Mutations in a minibinder against a Paenibacillus receiver domain

The site posed a problem of mixed chemistry: exposed aliphatic side chains lay among glutamates and arginines, so a binder had to cover a greasy surface while accommodating charges of both signs. The target was the cyclic-phosphate processing Receiver domain-containing protein from Paenibacillus, and the binder was a 90-residue miniprotein. All structures and binding outcomes here were computed, not measured.

Target sequence: MAVMLPRLVINGHRIGKEVIMMIHVYLDDYRRCPEGFVLARNAEECLLLLEHEQVGILSLDHDLGEDERTGTELVREMVIRGLYPQTAIYLHTSSMIGRKRMFEMLYTNKPEHVELSNGPMPESLLMQIRGNRV

Starting binder: MSDAEEREYRRNLRRRYRVALRVLLHRGNRIQVQVNRRGRVPITAEDVRRFDLDKYPPDTIFYLLLPGDEEWQAYTIEDFEQVLLAIIKP

Modelled complex:
Amino acid sequence: MAVMLPRLVINGHRIGKEVIMMIHVYLDDYRRCPEGFVLARNAEECLLLLEHEQVGILSLDHDLGEDERTGTELVREMVIRGLYPQTAIYLHTSSMIGRKRMFEMLYTNKPEHVELSNGPMPESLLMQIRGNRV
Amino acid sequence: MSDAEEREYRRNLRRRYRVALRVLLHRGNRIQVQVNRRGRVPITAEDVRRFDLDKYPPDTIFYLLLPGDEEWQAYTIEDFEQVLLAIIKP
């Protein structure tokens, strides 16, 4: 009997901003999301996470499927809205042109404290994040 | 609201619910769903991309186990929707 259930209780992660841990975001429409990351399947999901969560590391793909905005179009929106991760941006796309375009826009516009890599996350970083998974 | 606007609104809500589910699961919450008073079935990260709150019968119960808790909390569809909306607000 579901009618008598209590009102919503959000776990402590939503009460008080100091207890909210950073998440890491992996933007890809197909690849398996690395352990310790939150998957975004498209630009809209990635923007929602950047807007509503404390995002530490962001790893971007360019090709996100037919009828979807590309990673380059996402980066343009990030620049326009001032939405960035707190720590670092990586570019794991195999699209050479897309990677170049994303890198150039981010290099010109990102806050100084956000690190930018012109390539995918190194294995040592992935292992570190997996060991610290929340 | 036109039919096209309503479909887009519902599509955007589904997207928000899916992102919220990914955040919940990533933070260590466990989720189970019980349809038509049958057995409870886990919702895992793999299940999220097809998650659609509108596809569940009205008497569905969602069970949420917070990290570190021993007792599952039961939510109606309406209450579970509020949990998801609290994470990713429209």

The binder's first helix laid Arg15, Arg16 and Val19 against the target helix bearing Glu44, Glu45, Leu48 and Leu49. Binder Arg22 and Arg27 formed salt bridges with target Glu45 and Glu53, respectively. Each variant was made from, and compared with, the best design up to then, called the parent.

L66S/A74V changed binder Leu66 in the second strand and Ala74 in a loop, neither in steady contact with the target. The pair seemed to leave predicted affinity about where it was, and the parent was kept. The variant could not be placed reliably on the target, so no structural explanation was available.

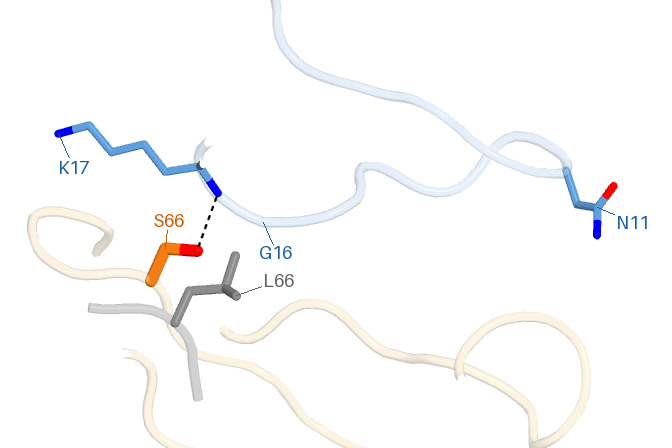
L66S near target Asn11, Gly16 and Lys17, with the old side chain gray, the new one orange and target residues blue. Each close-up shows one of several predicted models, with close polar atoms joined by dashes; the text counts only contacts that most of the models share.

Y75M replaced binder Tyr75, a loop residue without a consistent partner. For this binder, the mutation was predicted to help binding, and it was carried forward. Met75 packed against target His13 and the binder shifted: its Leu66 reached target Arg14, its Asp69 paired with target Arg7 and Arg14, and its His26 left target Ile23. The gain may have come from this repositioning as much as from methionine itself.

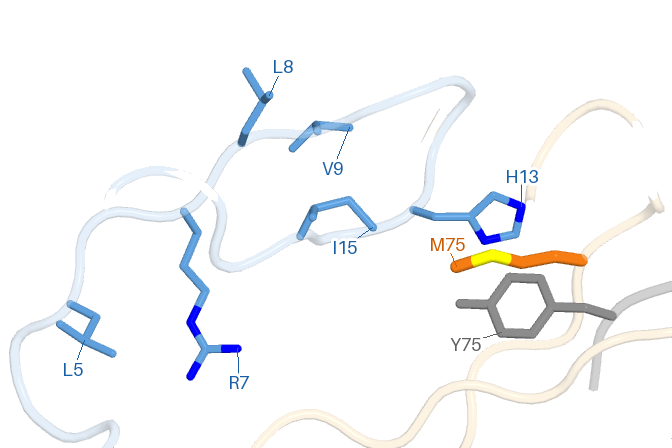
Y75M with nearby target residues, including Arg7, His13 and Ile15.

Q73S shortened binder Gln73, a third-strand residue that lay against target Arg14 and hydrogen-bonded to its backbone. The computed effect was neutral, and the parent stood. Serine only grazed target His13, and contacts of binder Arg15 with target Leu48 and binder Ala86 with target Lys17 disappeared. The glutamine's hydrogen bond apparently added little.

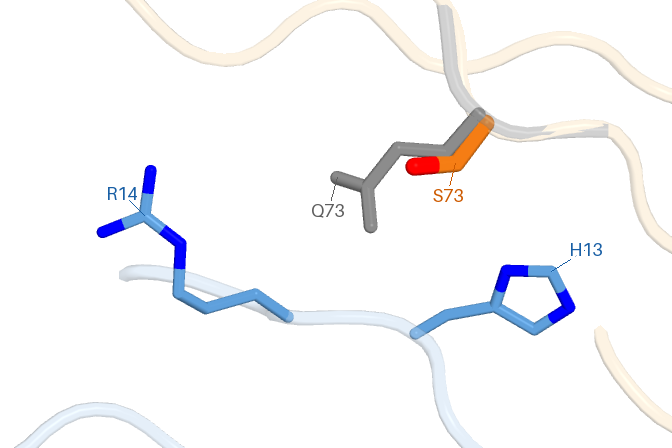
Q73S beside target His13 and Arg14.

V83K put a charge in the binder's third helix, where Val83 touched target Ile15. With lysine in the sequence, expected affinity was essentially unchanged, and the mutation was not retained. Lys83 found no lasting partner, and binder Leu66 lost target Arg14 while binder Asp69 lost its salt bridges. Binder His26 regained target Ile23, perhaps compensating.

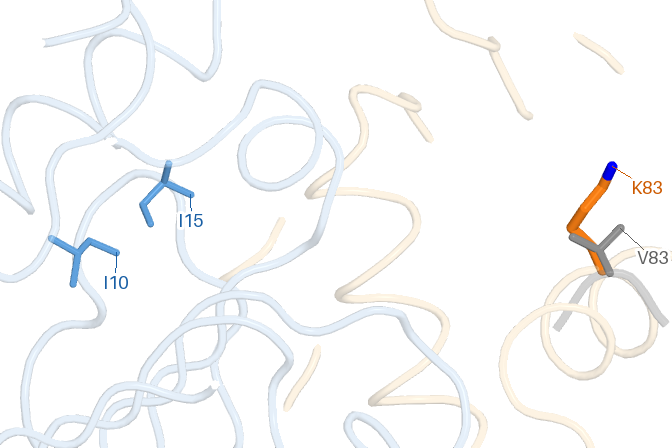
V83K near target Ile10 and Ile15.

N12K/R49D changed binder Asn12, which had no steady contact, and Arg49, which sat in the second helix against the like-charged target Arg41. With both mutations, the complex was predicted to be far more stable, and this variant became the parent. Asp49 formed a salt bridge with Arg41, Lys12 brushed target Glu44, and binder Arg15 traded packing on target Glu45 and Leu48 for salt bridges to Glu44 and Glu68. Turning repulsion into attraction was a plausible cause, although neither mutation was tested alone.

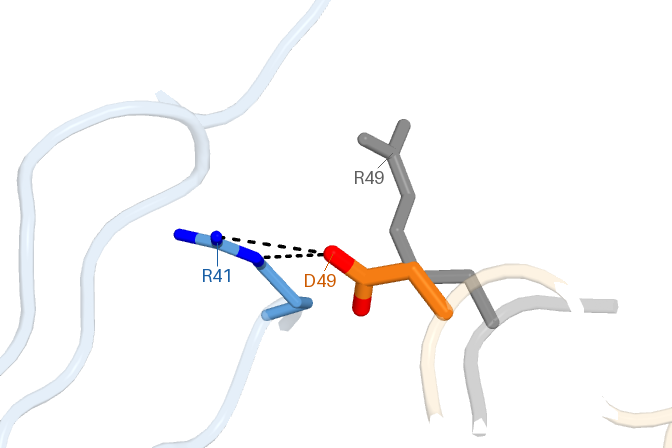
R49D beside target Arg41.

R15Y/D49E altered binder Arg15, which touched target Asn42 and paired with Glu44 and Glu68, and binder Asp49, the partner of target Arg41. Predicted affinity appeared far lower, and the variant was dropped. Glu49 kept its salt bridge, whereas Tyr15 only lay against Glu44 and hydrogen-bonded to Glu68; binder Asp69 also lost target Arg7. A bulky ring among acids may have been a poor fit, but the mutations were not separated.

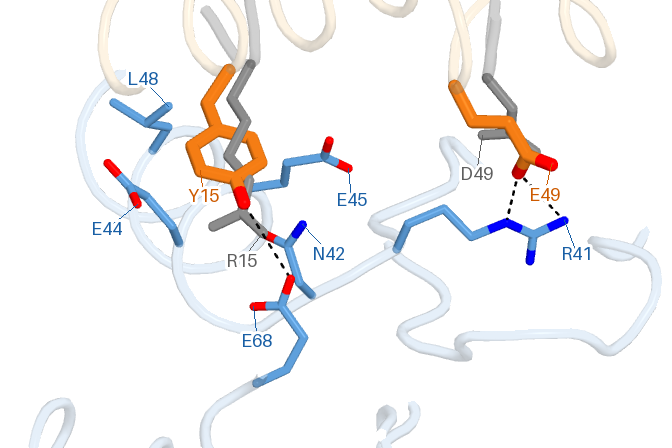
R15Y/D49E with target residues including Arg41, Asn42, Glu44 and Glu68.

R11N/I88Y replaced binder Arg11, unengaged in the first helix, and Ile88, a loop residue resting on target Leu48 and His52. The pair hindered modelled binding and was discarded. Tyr88 kept His52 but lost Leu48, and the backbone hydrogen bond between binder Lys89 and His52 vanished. Isoleucine probably fitted this spot better than a larger, flat ring.

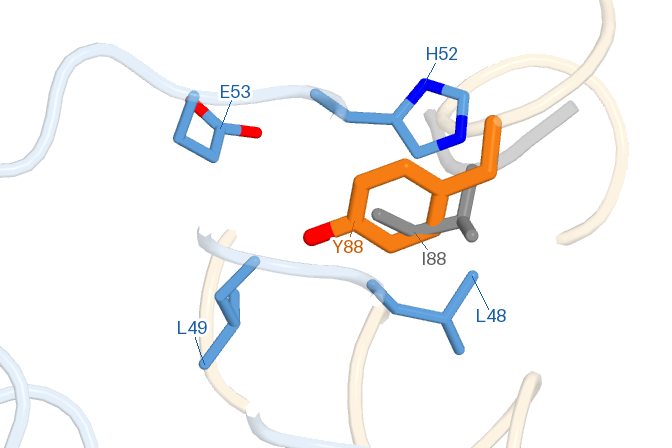
I88Y near target Leu48, Leu49, His52 and Glu53.

R18H/H26L changed the binder's first helix, where Arg18 skimmed target Glu45 and His26 lay on target Gly36 and Val38. Judged against the parent, the predicted effect was a reduction in binding, so neither was kept. His18 still skimmed Glu45, while Leu26 touched target Ile23 and Val38 but left Gly36. Histidine's ring may have suited the backbone exposed at that glycine, though the contacts changed too little to be sure.

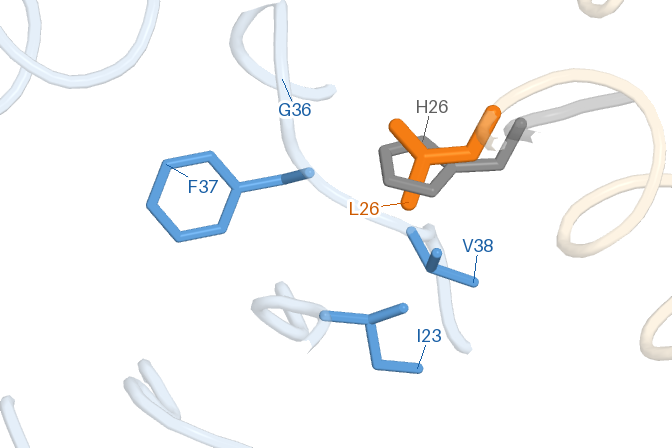
H26L beside target Ile23, Gly36, Phe37 and Val38.

R16M/L66F exchanged binder Arg16, packed against target Leu48, and binder Leu66, by then among target Arg7, Arg14 and Ile15. Once both were in place, computed affinity was lower, and the parent remained. Met16 preserved the Leu48 contact, but Phe66 held only Ile15, and binder Asp69 and Gln73 both lost Arg14. Those losses suggested that phenylalanine disturbed the fit against this target loop.

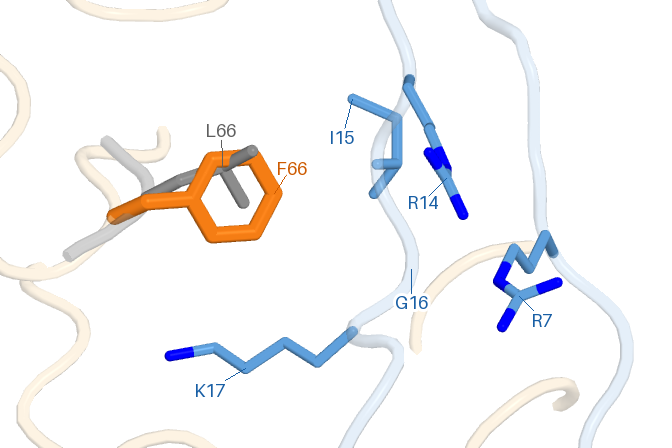
L66F with target Arg7, Arg14, Ile15, Gly16 and Lys17.

R22Y/D79Y replaced binder Arg22, which lay on target Leu39 near Arg41 and paired with Glu45, and third-helix Asp79, which hydrogen-bonded to target Asn11 and His13. With these tyrosines, the complex was expected to be far less stable, and the variant was set aside. No dependable binding geometry emerged. Lost polar pairing or added bulk at either position could have been responsible.

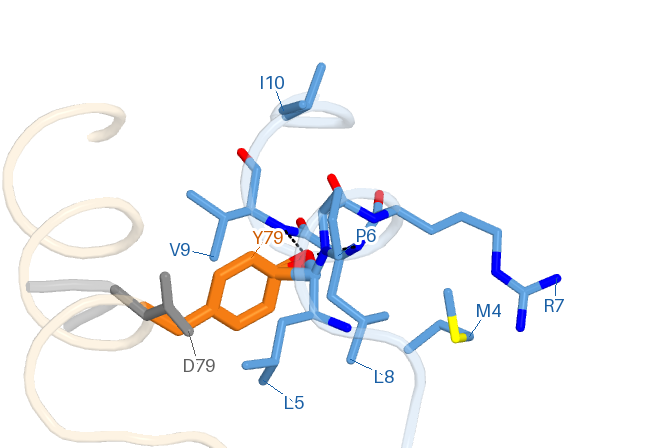
D79Y near the target stretch from Met4 to Ile10.

P67A/M75Q changed two binder loop residues: Pro67, with no regular contact, and Met75, which touched target His13. The pair seemed to raise predicted affinity, and both mutations entered the parent. Neither new residue engaged the target steadily. The binder shifted, its Leu66 leaving target Arg14 and its Asp69 losing its salt bridges, so the contacts did not explain the gain.

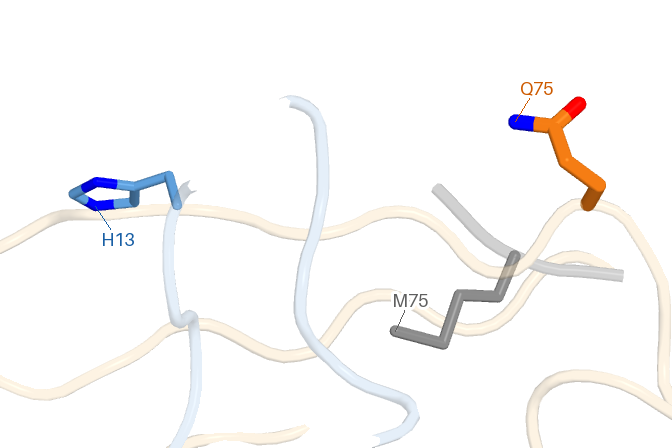
M75Q near target His13.

Q75M restored methionine in place of the unengaged binder Gln75 while keeping Ala67. In this binder, the reversal was predicted to hinder binding, and glutamine stayed. The pose moved again: Met75 regained target His13, binder Leu66 touched target Arg14 and Gly16, and binder Asp69 paired with Arg14. Glutamine was thus preferred here for reasons the contacts did not reveal; added contacts were no guarantee of improvement.

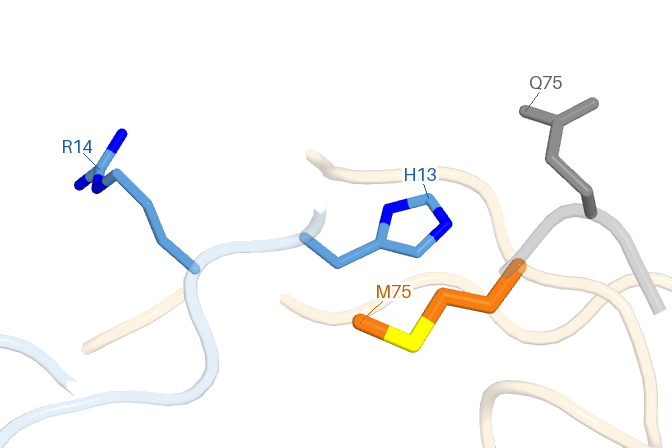
Q75M near target His13 and Arg14, with the old binder laid onto the new pose.

D49L/L66A replaced binder Asp49, paired with target Arg41, and binder Leu66, resting on target Ile15. The modelled effect was a large reduction in binding, and the parent was retained. Leu49 touched Arg41 without balancing its charge, Ala66 had no steady contact, and the binder shifted, separating its Val23 from target Glu53. Both the lost salt bridge and the lost hydrophobic contact may have contributed.

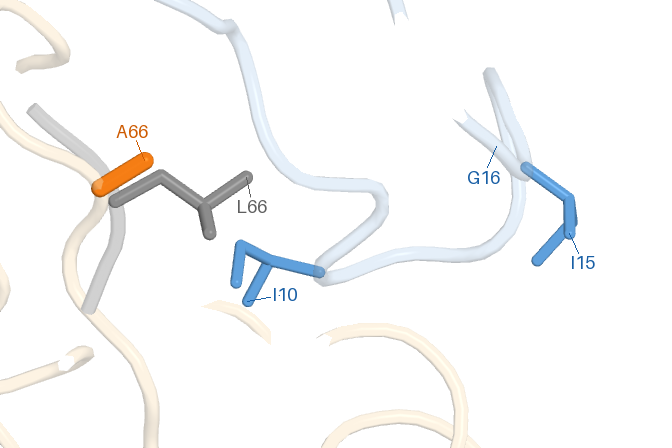
L66A near target Ile10, Ile15 and Gly16.

R15T/K89P changed binder Arg15, still touching target Asn42 and paired with Glu44 and Glu68, and binder Lys89, which made a backbone hydrogen bond to target His52. With the pair installed, predicted affinity was higher, and the variant became the parent. Thr15 packed against Glu44, Pro89 kept the hydrogen bond and also lay on His52, and a shift paired binder Glu70 with target Arg14. Proline may have stiffened the tail, and the Arg15 salt bridges were evidently dispensable in this combination, but neither mutation could be credited alone.

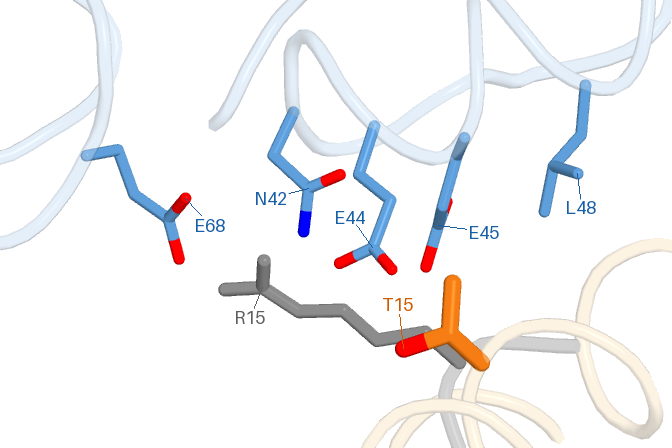
R15T among target Asn42, Glu44, Glu45, Leu48 and Glu68.

D49E by itself lengthened binder Asp49, the salt-bridge partner of target Arg41. The resulting complex was computed to be about as stable as before, so aspartate stayed. Glu49 kept the bridge, while binder Trp72 gained target Ile10 and binder Glu70 lost target Arg14. Either acid seemed adequate, which pointed to tyrosine as the liability in R15Y/D49E, albeit in a different parent.

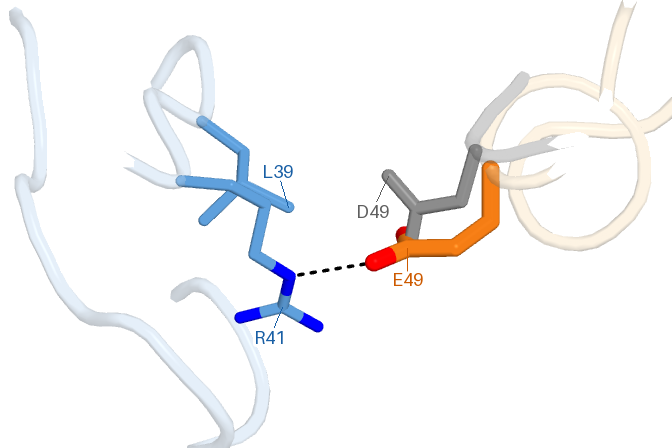
D49E beside target Leu39 and Arg41.

V19N/R22I altered binder Val19, nestled against target Glu45, Leu48 and Leu49, and binder Arg22, which covered target Leu39 and paired with Glu45. The mutations appeared to leave predicted affinity far lower and were not kept. The variant had no reliable placement. A polar amide probably suited the leucines poorly, and isoleucine could not supply the salt bridge, though their separate costs were unknown.

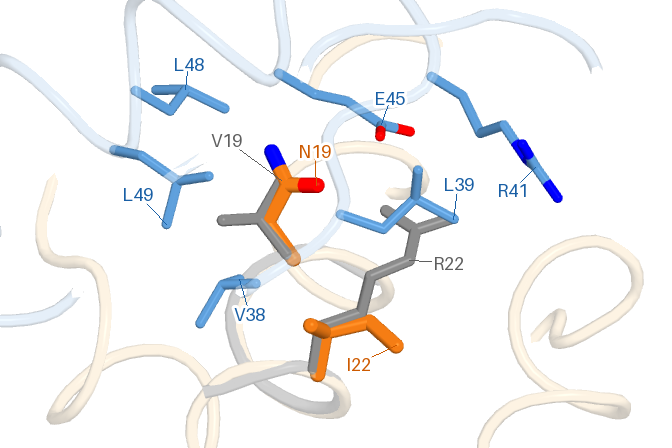
V19N/R22I laid onto the parent's pose, with target residues including Leu39, Glu45, Leu48 and Leu49.

The best design overall carried N12K/R15T/R49D/P67A/Y75Q/K89P. It was predicted to bind far better than the start, with a confidently modelled interface.

Final binder: MSDAEEREYRRKLRTRYRVALRVLLHRGNRIQVQVNRRGRVPITAEDVDRFDLDKYPPDTIFYLLLAGDEEWQAQTIEDFEQVLLAIIPP

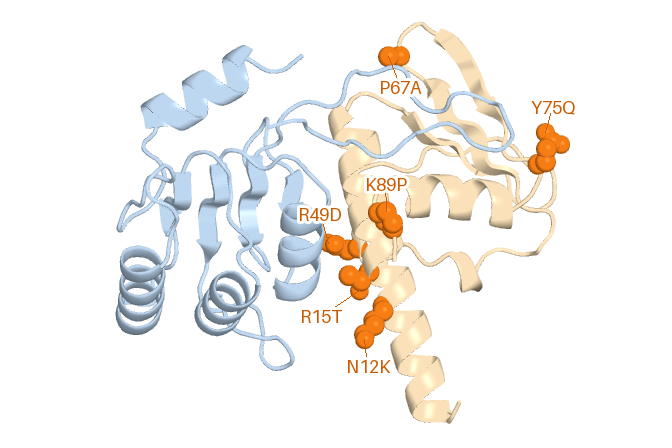
The whole final complex, with the target pale blue, the binder pale orange and side chains that differ from the start as orange spheres.

Taken together, the predictions favored a first helix with a small hydrophobe at binder position 19 against target Leu48 and Leu49, arginines at 22 and 27 facing target Glu45 and Glu53, and histidine at 26 over target Gly36 to Val38. They favored an acid of either length at binder position 49 opposite target Arg41. Around this core, the preferred design placed its compact Thr15 by target Glu44, its aliphatic Ile88 and Pro89 at target His52, and glutamine rather than methionine at binder position 75.

The predictions disfavored variants that removed binder Arg22, made position 19 polar, put tyrosine at 15 or 88 or phenylalanine at 66, or stripped both Asp49 and Leu66. Most of that evidence came from paired mutations, so it applied more firmly to the combinations than to any single residue.